Biochemist: The target is a DUF2383 domain-containing protein from Rhodobacterales: MSQRLNNLNTIVAVLKSGAEFYRKASRATGKTELESLFIEHAELREKVAVELSELIDEAGHEPAEASTVEQGRAHLTRIGTIFNDRDDTLVSGLEEHEDRTLAAFREAIQHRDNERDKPMLESYMQMFQHSHDKMRALKQAA

The starting binder is a nanobody, numbered sequentially rather than by an antibody scheme: QVQLQESGGGLVQAGGSLRLSCAASGNISSNGYMGWYRQAPGKEREFVAAIGVGDYTYYADSVKGRFTISRDNAKNTVYLQMNSLKPEDTAVYYCASRGTRYWGQGTQVTVSS

Predicted starting complex, target first:
Amino acid sequence: MSQRLNNLNTIVAVLKSGAEFYRKASRATGKTELESLFIEHAELREKVAVELSELIDEAGHEPAEASTVEQGRAHLTRIGTIFNDRDDTLVSGLEEHEDRTLAAFREAIQHRDNERDKPMLESYMQMFQHSHDKMRALKQAA
Amino acid sequence: QVQLQESGGGLVQAGGSLRLSCAASGNISSNGYMGWYRQAPGKEREFVAAIGVGDYTYYADSVKGRFTISRDNAKNTVYLQMNSLKPEDTAVYYCASRGTRYWGQGTQVTVSS
Repeated sequence: MSQRLNNLNTIVAVLKSGAEFYRKASRATGKTELESLFIEHAELREKVAVELSELIDEAGHEPAEASTVEQGRAHLTRIGTIFNDRDDTLVSGLEEHEDRTLAAFREAIQHRDNERDKPMLESYMQMFQHSHDKMRALKQAA
Repeated sequence: QVQLQESGGGLVQAGGSLRLSCAASGNISSNGYMGWYRQAPGKEREFVAAIGVGDYTYYADSVKGRFTISRDNAKNTVYLQMNSLKPEDTAVYYCASRGTRYWGQGTQVTVSS
């Protein structure tokens, strides 16, 4: 099994779980501005996950489903909203998920098997870095 | 299947400008990523610029500030505006989609000093 496609599938898995997390957070927040931001972030992740999944499928490999590890972390974040400030807890958990999303991109970008993917992955990593900076700013303002 | 057709290449003096077009057809509407690459004689094909989901753009350091990528989604066409051209920009320019799965035929850009 190609390490190139495995690295791309790691990205797909975190993007799918991230989109799920953002959509659940958009329904949980009490603030309209956060709801809109979370939906926007979910949509970007869904679109990139679809694009990468189609590339993986065309190469004859099965695209990944959402990361079960990240689904577990998102579930623990939601439990945390019972005991702590809801929006602060959601924003903190989302920011941490974005750190791991960026790490998955960096891993693939640095891998020699992904040399042909590097321009595309760097483009998307820059886009998700912007998303991460927004979440970090919200976390710090709370 | 995706078909890519480049156009707009030609001969231009250093300091001049050219605009390349890449028209895409086939099963392309869901991808979002399209890139420009170039290959000078005796060199490997290298990345130039890309536009992706959300119309985010990325540029190789050697062309940043001089080249601008844009897209007309209604026409499924990506453009590369090349300003302040240098002899070092001389190459065959290719567009690619779905990462580098599909390639156009290339269009020659020649920059004379």

How does it sit?

Structural biologist: Against the target's helices. Binder Y33 in CDR1 lies on target P119, M120 and Y124. In CDR2, V53 meets target K47, V48 and Y124, while Y56 and Y58 cover the stretch from E122 to M127. CDR3's R98 and R101 form salt bridges with target E58. These structures, and every change in binding we discuss, are computed rather than measured.

Biochemist: Binder N31 has no steady contact, and G52 only grazes target Y124. Judge the N31L, G52I variant: does predicted binding drop?

Structural biologist: No, it climbs, and this becomes the parent for further substitutions. I52 packs against target S123, Y124 and M127, though binder V53 loses its backbone hydrogen bond to Y124. L31 finds no steady partner, so isoleucine filling a hydrophobic gap is the likelier cause, but neither substitution is isolated.

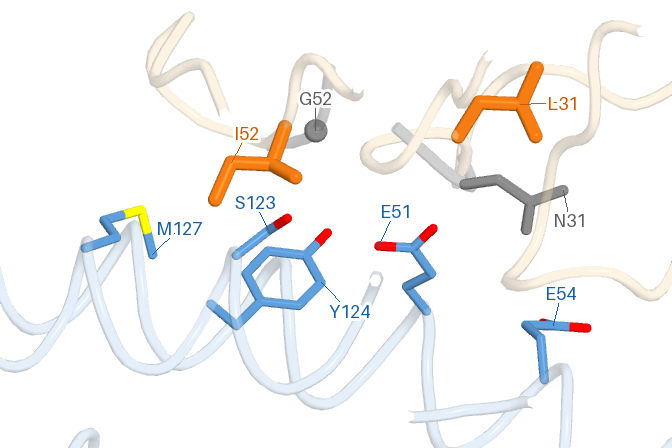
G52I and N31L, old side chains gray and new ones orange, with target E51, E54, S123, Y124 and M127 in blue. The close-ups each come from a single predicted structure, whose polar contacts are dashed; a bond that most other predictions lack is treated as absent in the text.

Biochemist: Binder R98 now pairs with target E54 and E58 and touches L55. Is R98H predicted to strengthen or weaken binding?

Structural biologist: Neither; it stays about the same, and the parent keeps arginine. Histidine only brushes target E51, E54, L55 and M120. The contacts don't explain why losing the salt bridges costs so little.

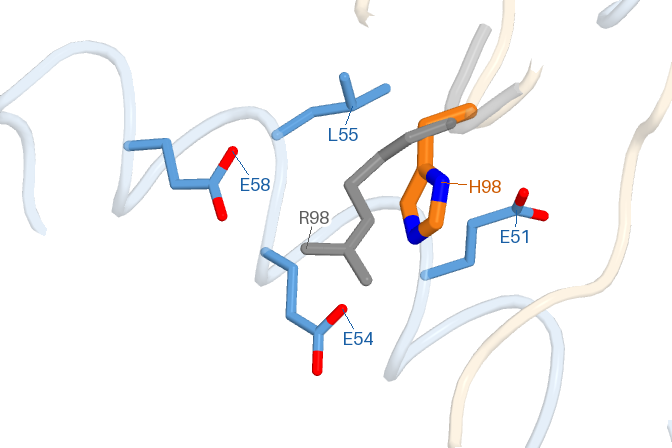
R98H with target E51, E54, L55 and E58.

Biochemist: Binder G32 skims target E51 and Y124, and G99 skims E51, L55 and M120. Do G32A and G99A strengthen binding?

Structural biologist: Yes, predicted binding strengthens, and both carry forward. A32 rests against target E51 and Y124, with a backbone hydrogen bond to E51, and A99 meets M120. The methyl groups may fill small spaces and steady the loops.

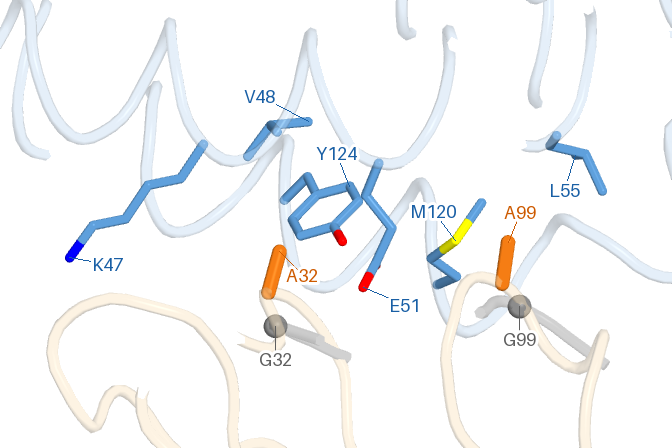
G32A and G99A with target K47, V48, E51, L55, M120 and Y124.

Biochemist: Binder Y33 lies on target M120, its backbone hydrogen-bonded to E51. What does Y33Q do?

Structural biologist: It severely impairs predicted binding, and no reliable pose emerges. Glutamine has the same backbone, so the missing aromatic ring against methionine is the likely problem.

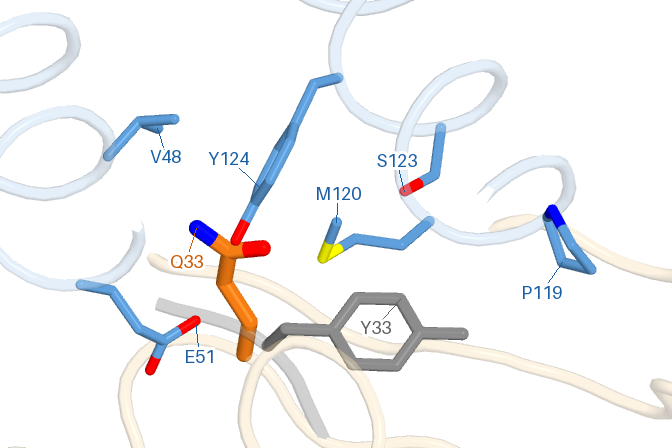
Y33Q laid onto the parent's pose, with target V48, E51, P119, M120, S123 and Y124.

Biochemist: Binder Y58 contacts target S123 and Q126. Is Y58G together with Y33Q expected to enhance or reduce affinity?

Structural biologist: It is expected to reduce it greatly, with no dependable placement. Y33Q does that alone, so this says little about position 58.

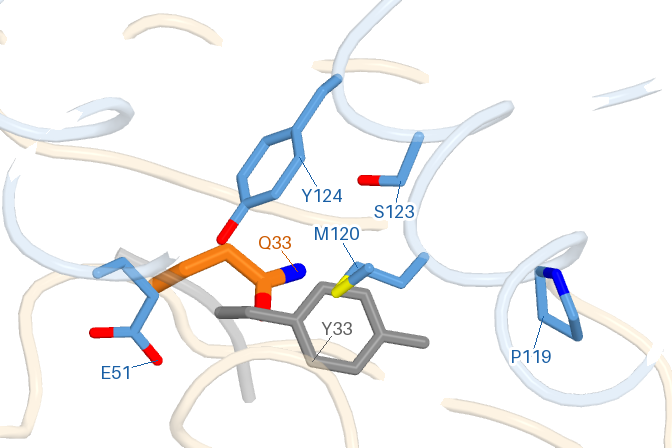
Y33Q with target E51, P119, M120, S123 and Y124.

Biochemist: Binder Y56 rests on target M127 and H130. Is binding impaired by Y56F plus Y33R, which replaces the ring on target M120?

Structural biologist: Yes, heavily in the prediction, and the pose is uncertain. Phenylalanine keeps a ring, so I suspect the charged arginine beside a hydrophobic patch, though the effects aren't separated.

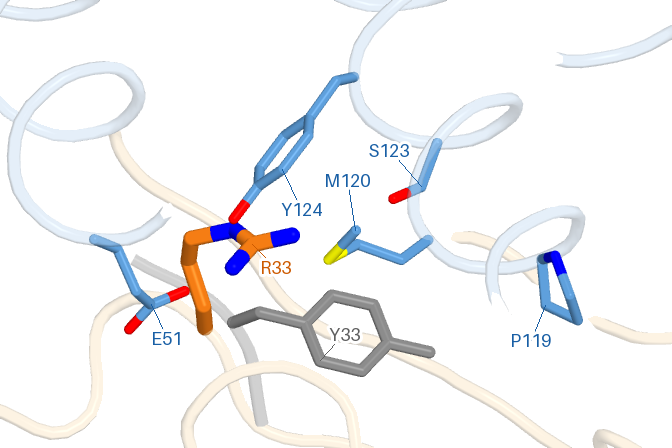
Y33R laid onto the parent's pose, with target E51, P119, M120, S123 and Y124.

Biochemist: Take Y56V alone, at that same contact with target M127 and H130. Does predicted binding drop?

Structural biologist: Yes, steeply, leaving no trustworthy pose. Valine is hydrophobic, but probably too short to cover the surface tyrosine reaches.

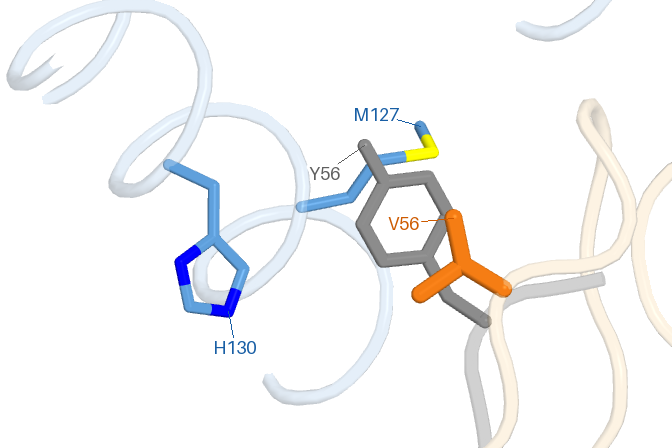
Y56V with target M127 and H130.

Biochemist: Binder L31 grazes target E51, and I52 sits on S123, Y124 and M127. Are the reversions L31N and I52G predicted to strengthen or weaken binding?

Structural biologist: To weaken it greatly. G52 hardly reaches target Y124, and N31 has no steady partner. Binder A32 loses its hold on target E51 and Y124, although Y33 gains contacts with S123 and Y124. I infer that I52 both fills space and helps seat CDR1.

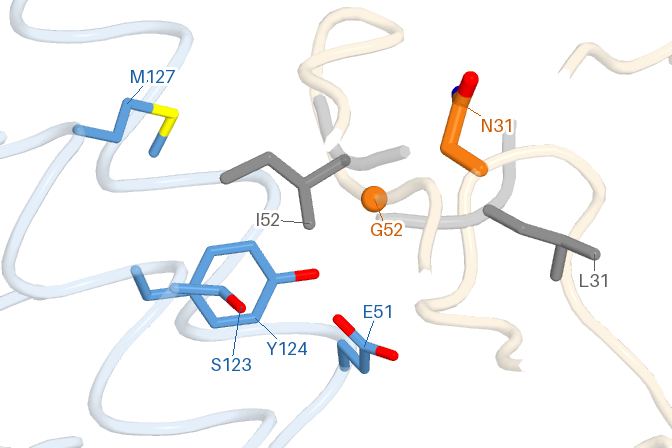
I52G and L31N with target E51, S123, Y124 and M127.

Biochemist: The parent's A32 touches target Y124 and hydrogen-bonds to E51 through its backbone. Does A32L strengthen binding?

Structural biologist: No, modelled binding gets much weaker. Leucine contacts target K47, V48 and E51, but the hydrogen bond and Y124 contact disappear. Its bulk probably pushes the loop out of a close fit.

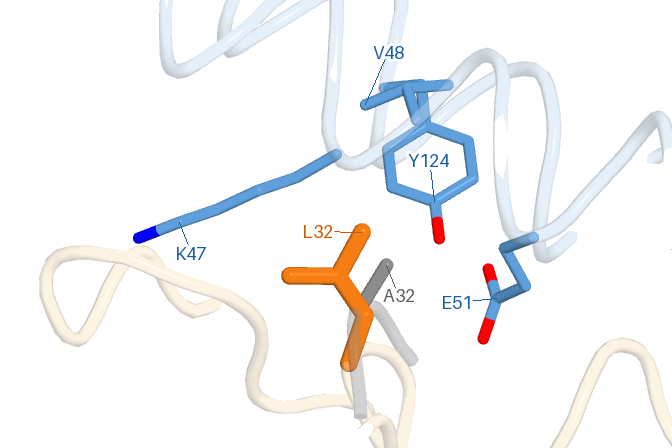
A32L with target K47, V48, E51 and Y124.

Biochemist: Binder Y56 covers target M127 and H130, and Y58 covers S123 and Q126. Explain what Y56L with Y58I does.

Structural biologist: The pair sharply impairs predicted binding, and no convincing pose remains. Branched aliphatic side chains may be poor replacements for flat rings with hydroxyl groups, but I can't divide the blame.

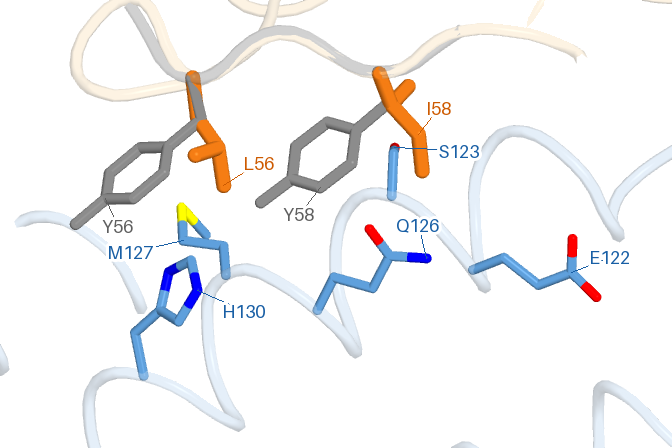
Y58I and Y56L laid onto the parent's pose, with target E122, S123, Q126, M127 and H130.

Biochemist: Binder R101 forms a salt bridge with target E58. Is R101T expected to enhance or reduce affinity?

Structural biologist: It is expected to enhance it, and this becomes the parent. T101 only brushes target L55, E58 and R116, but its neighbours engage: binder T100 hydrogen-bonds to R116, Y102 meets E58, and R98 meets L55. CDR3 may resettle enough to outweigh the lost bridge.

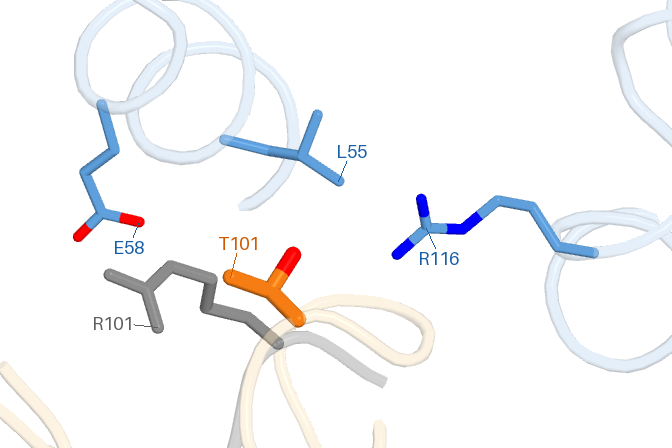
R101T with target L55, E58 and R116.

Biochemist: With binder T100 bonded to target R116 and Y56 on M127, is binding impaired by Y56I plus T100D?

Structural biologist: Yes, predicted binding is badly impaired, and the placement is unreliable. Aspartate could in principle pair with arginine, so losing the ring at 56 seems the likelier cause, as with valine.

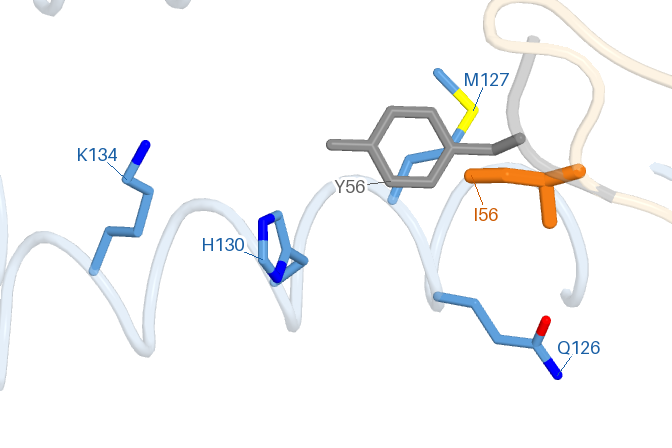
Y56I with target Q126, M127, H130 and K134.

Biochemist: Judge Y56D alone, again replacing the ring on target M127. Does binding drop?

Structural biologist: Yes, computed binding falls a long way, without a credible pose. A short, charged side chain is probably a poor partner for methionine.

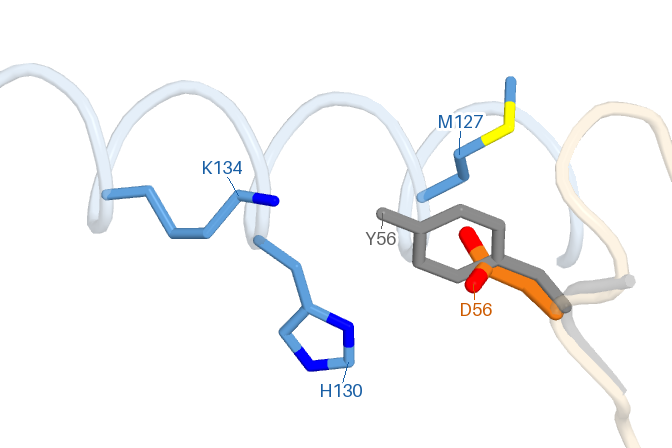
Y56D laid onto the parent's pose, with target M127, H130 and K134.

Biochemist: Binder L31 grazes target E51, A32 holds E51 and Y124, and T101 skims L55, E58 and R116. Are L31N, A32S and T101R together predicted to strengthen or weaken binding?

Structural biologist: To strengthen it, and all are kept. N31 packs against target K47 and E51, S32 hydrogen-bonds to E51, and R101 regains its E58 bridge. Binder N27 and Y56 gain hydrogen bonds to target E54 and Q126, respectively. Meanwhile binder Y33, R98 and T100 lose polar links to target E51, E54 and R116. Serine plausibly helps by being small and polar, though it isn't isolated.

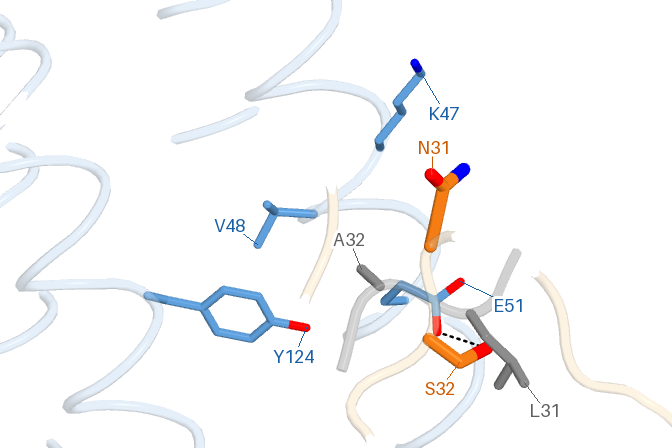
A32S and L31N with target K47, V48, E51 and Y124.

Biochemist: Binder N31 now touches target K47 and E51, V53 touches L44, K47 and M127, and A99 touches M120. Do N31D, V53L and A99V strengthen binding?

Structural biologist: No, predicted binding is far weaker, with no settled pose, so the parent stands. Aspartate may repel target E51, or either larger side chain may crowd the interface.

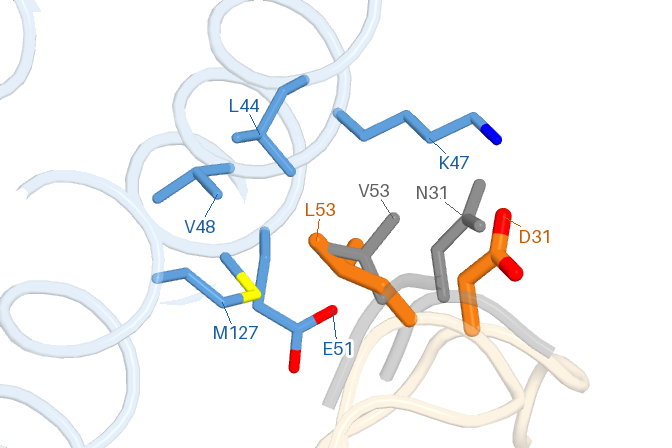
V53L and N31D with target L44, K47, V48, E51 and M127.

Biochemist: Which design comes out best?

Structural biologist: The one carrying G32S, G52I and G99A relative to the start, which it is predicted to far surpass in binding: QVQLQESGGGLVQAGGSLRLSCAASGNISSNSYMGWYRQAPGKEREFVAAIIVGDYTYYADSVKGRFTISRDNAKNTVYLQMNSLKPEDTAVYYCASRATRYWGQGTQVTVSS

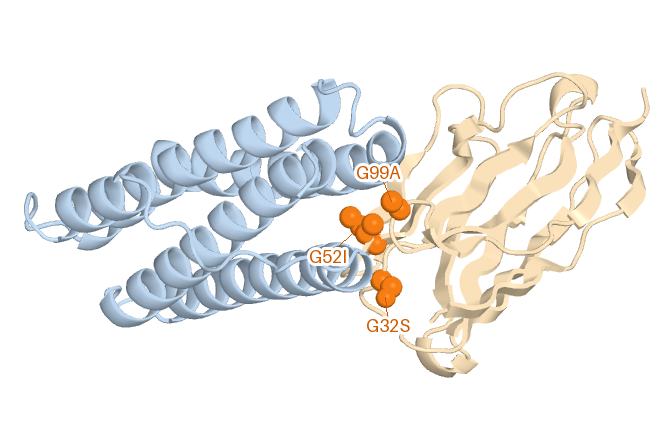
The final complex, target pale blue and binder pale orange, with side chains that differ from the start as orange spheres.

Biochemist: So what does this target want from a binder?

Structural biologist: The predictions favor hydrophobic cover over target M120, Y124 and M127, from binder tyrosines at 33 and 56, isoleucine at 52, valine at 53 and alanine at 99. Binder Y58 adds contacts around target E122, though its own worth is never isolated. Beside target E51, they favor a small residue at binder position 32, alanine or serine.

Binder R98 and R101 complement the acidic patch around target E58, but appear replaceable. The things to avoid are giving up the rings at 33 and 56, adding bulk at 32 and, probably, emptying position 52.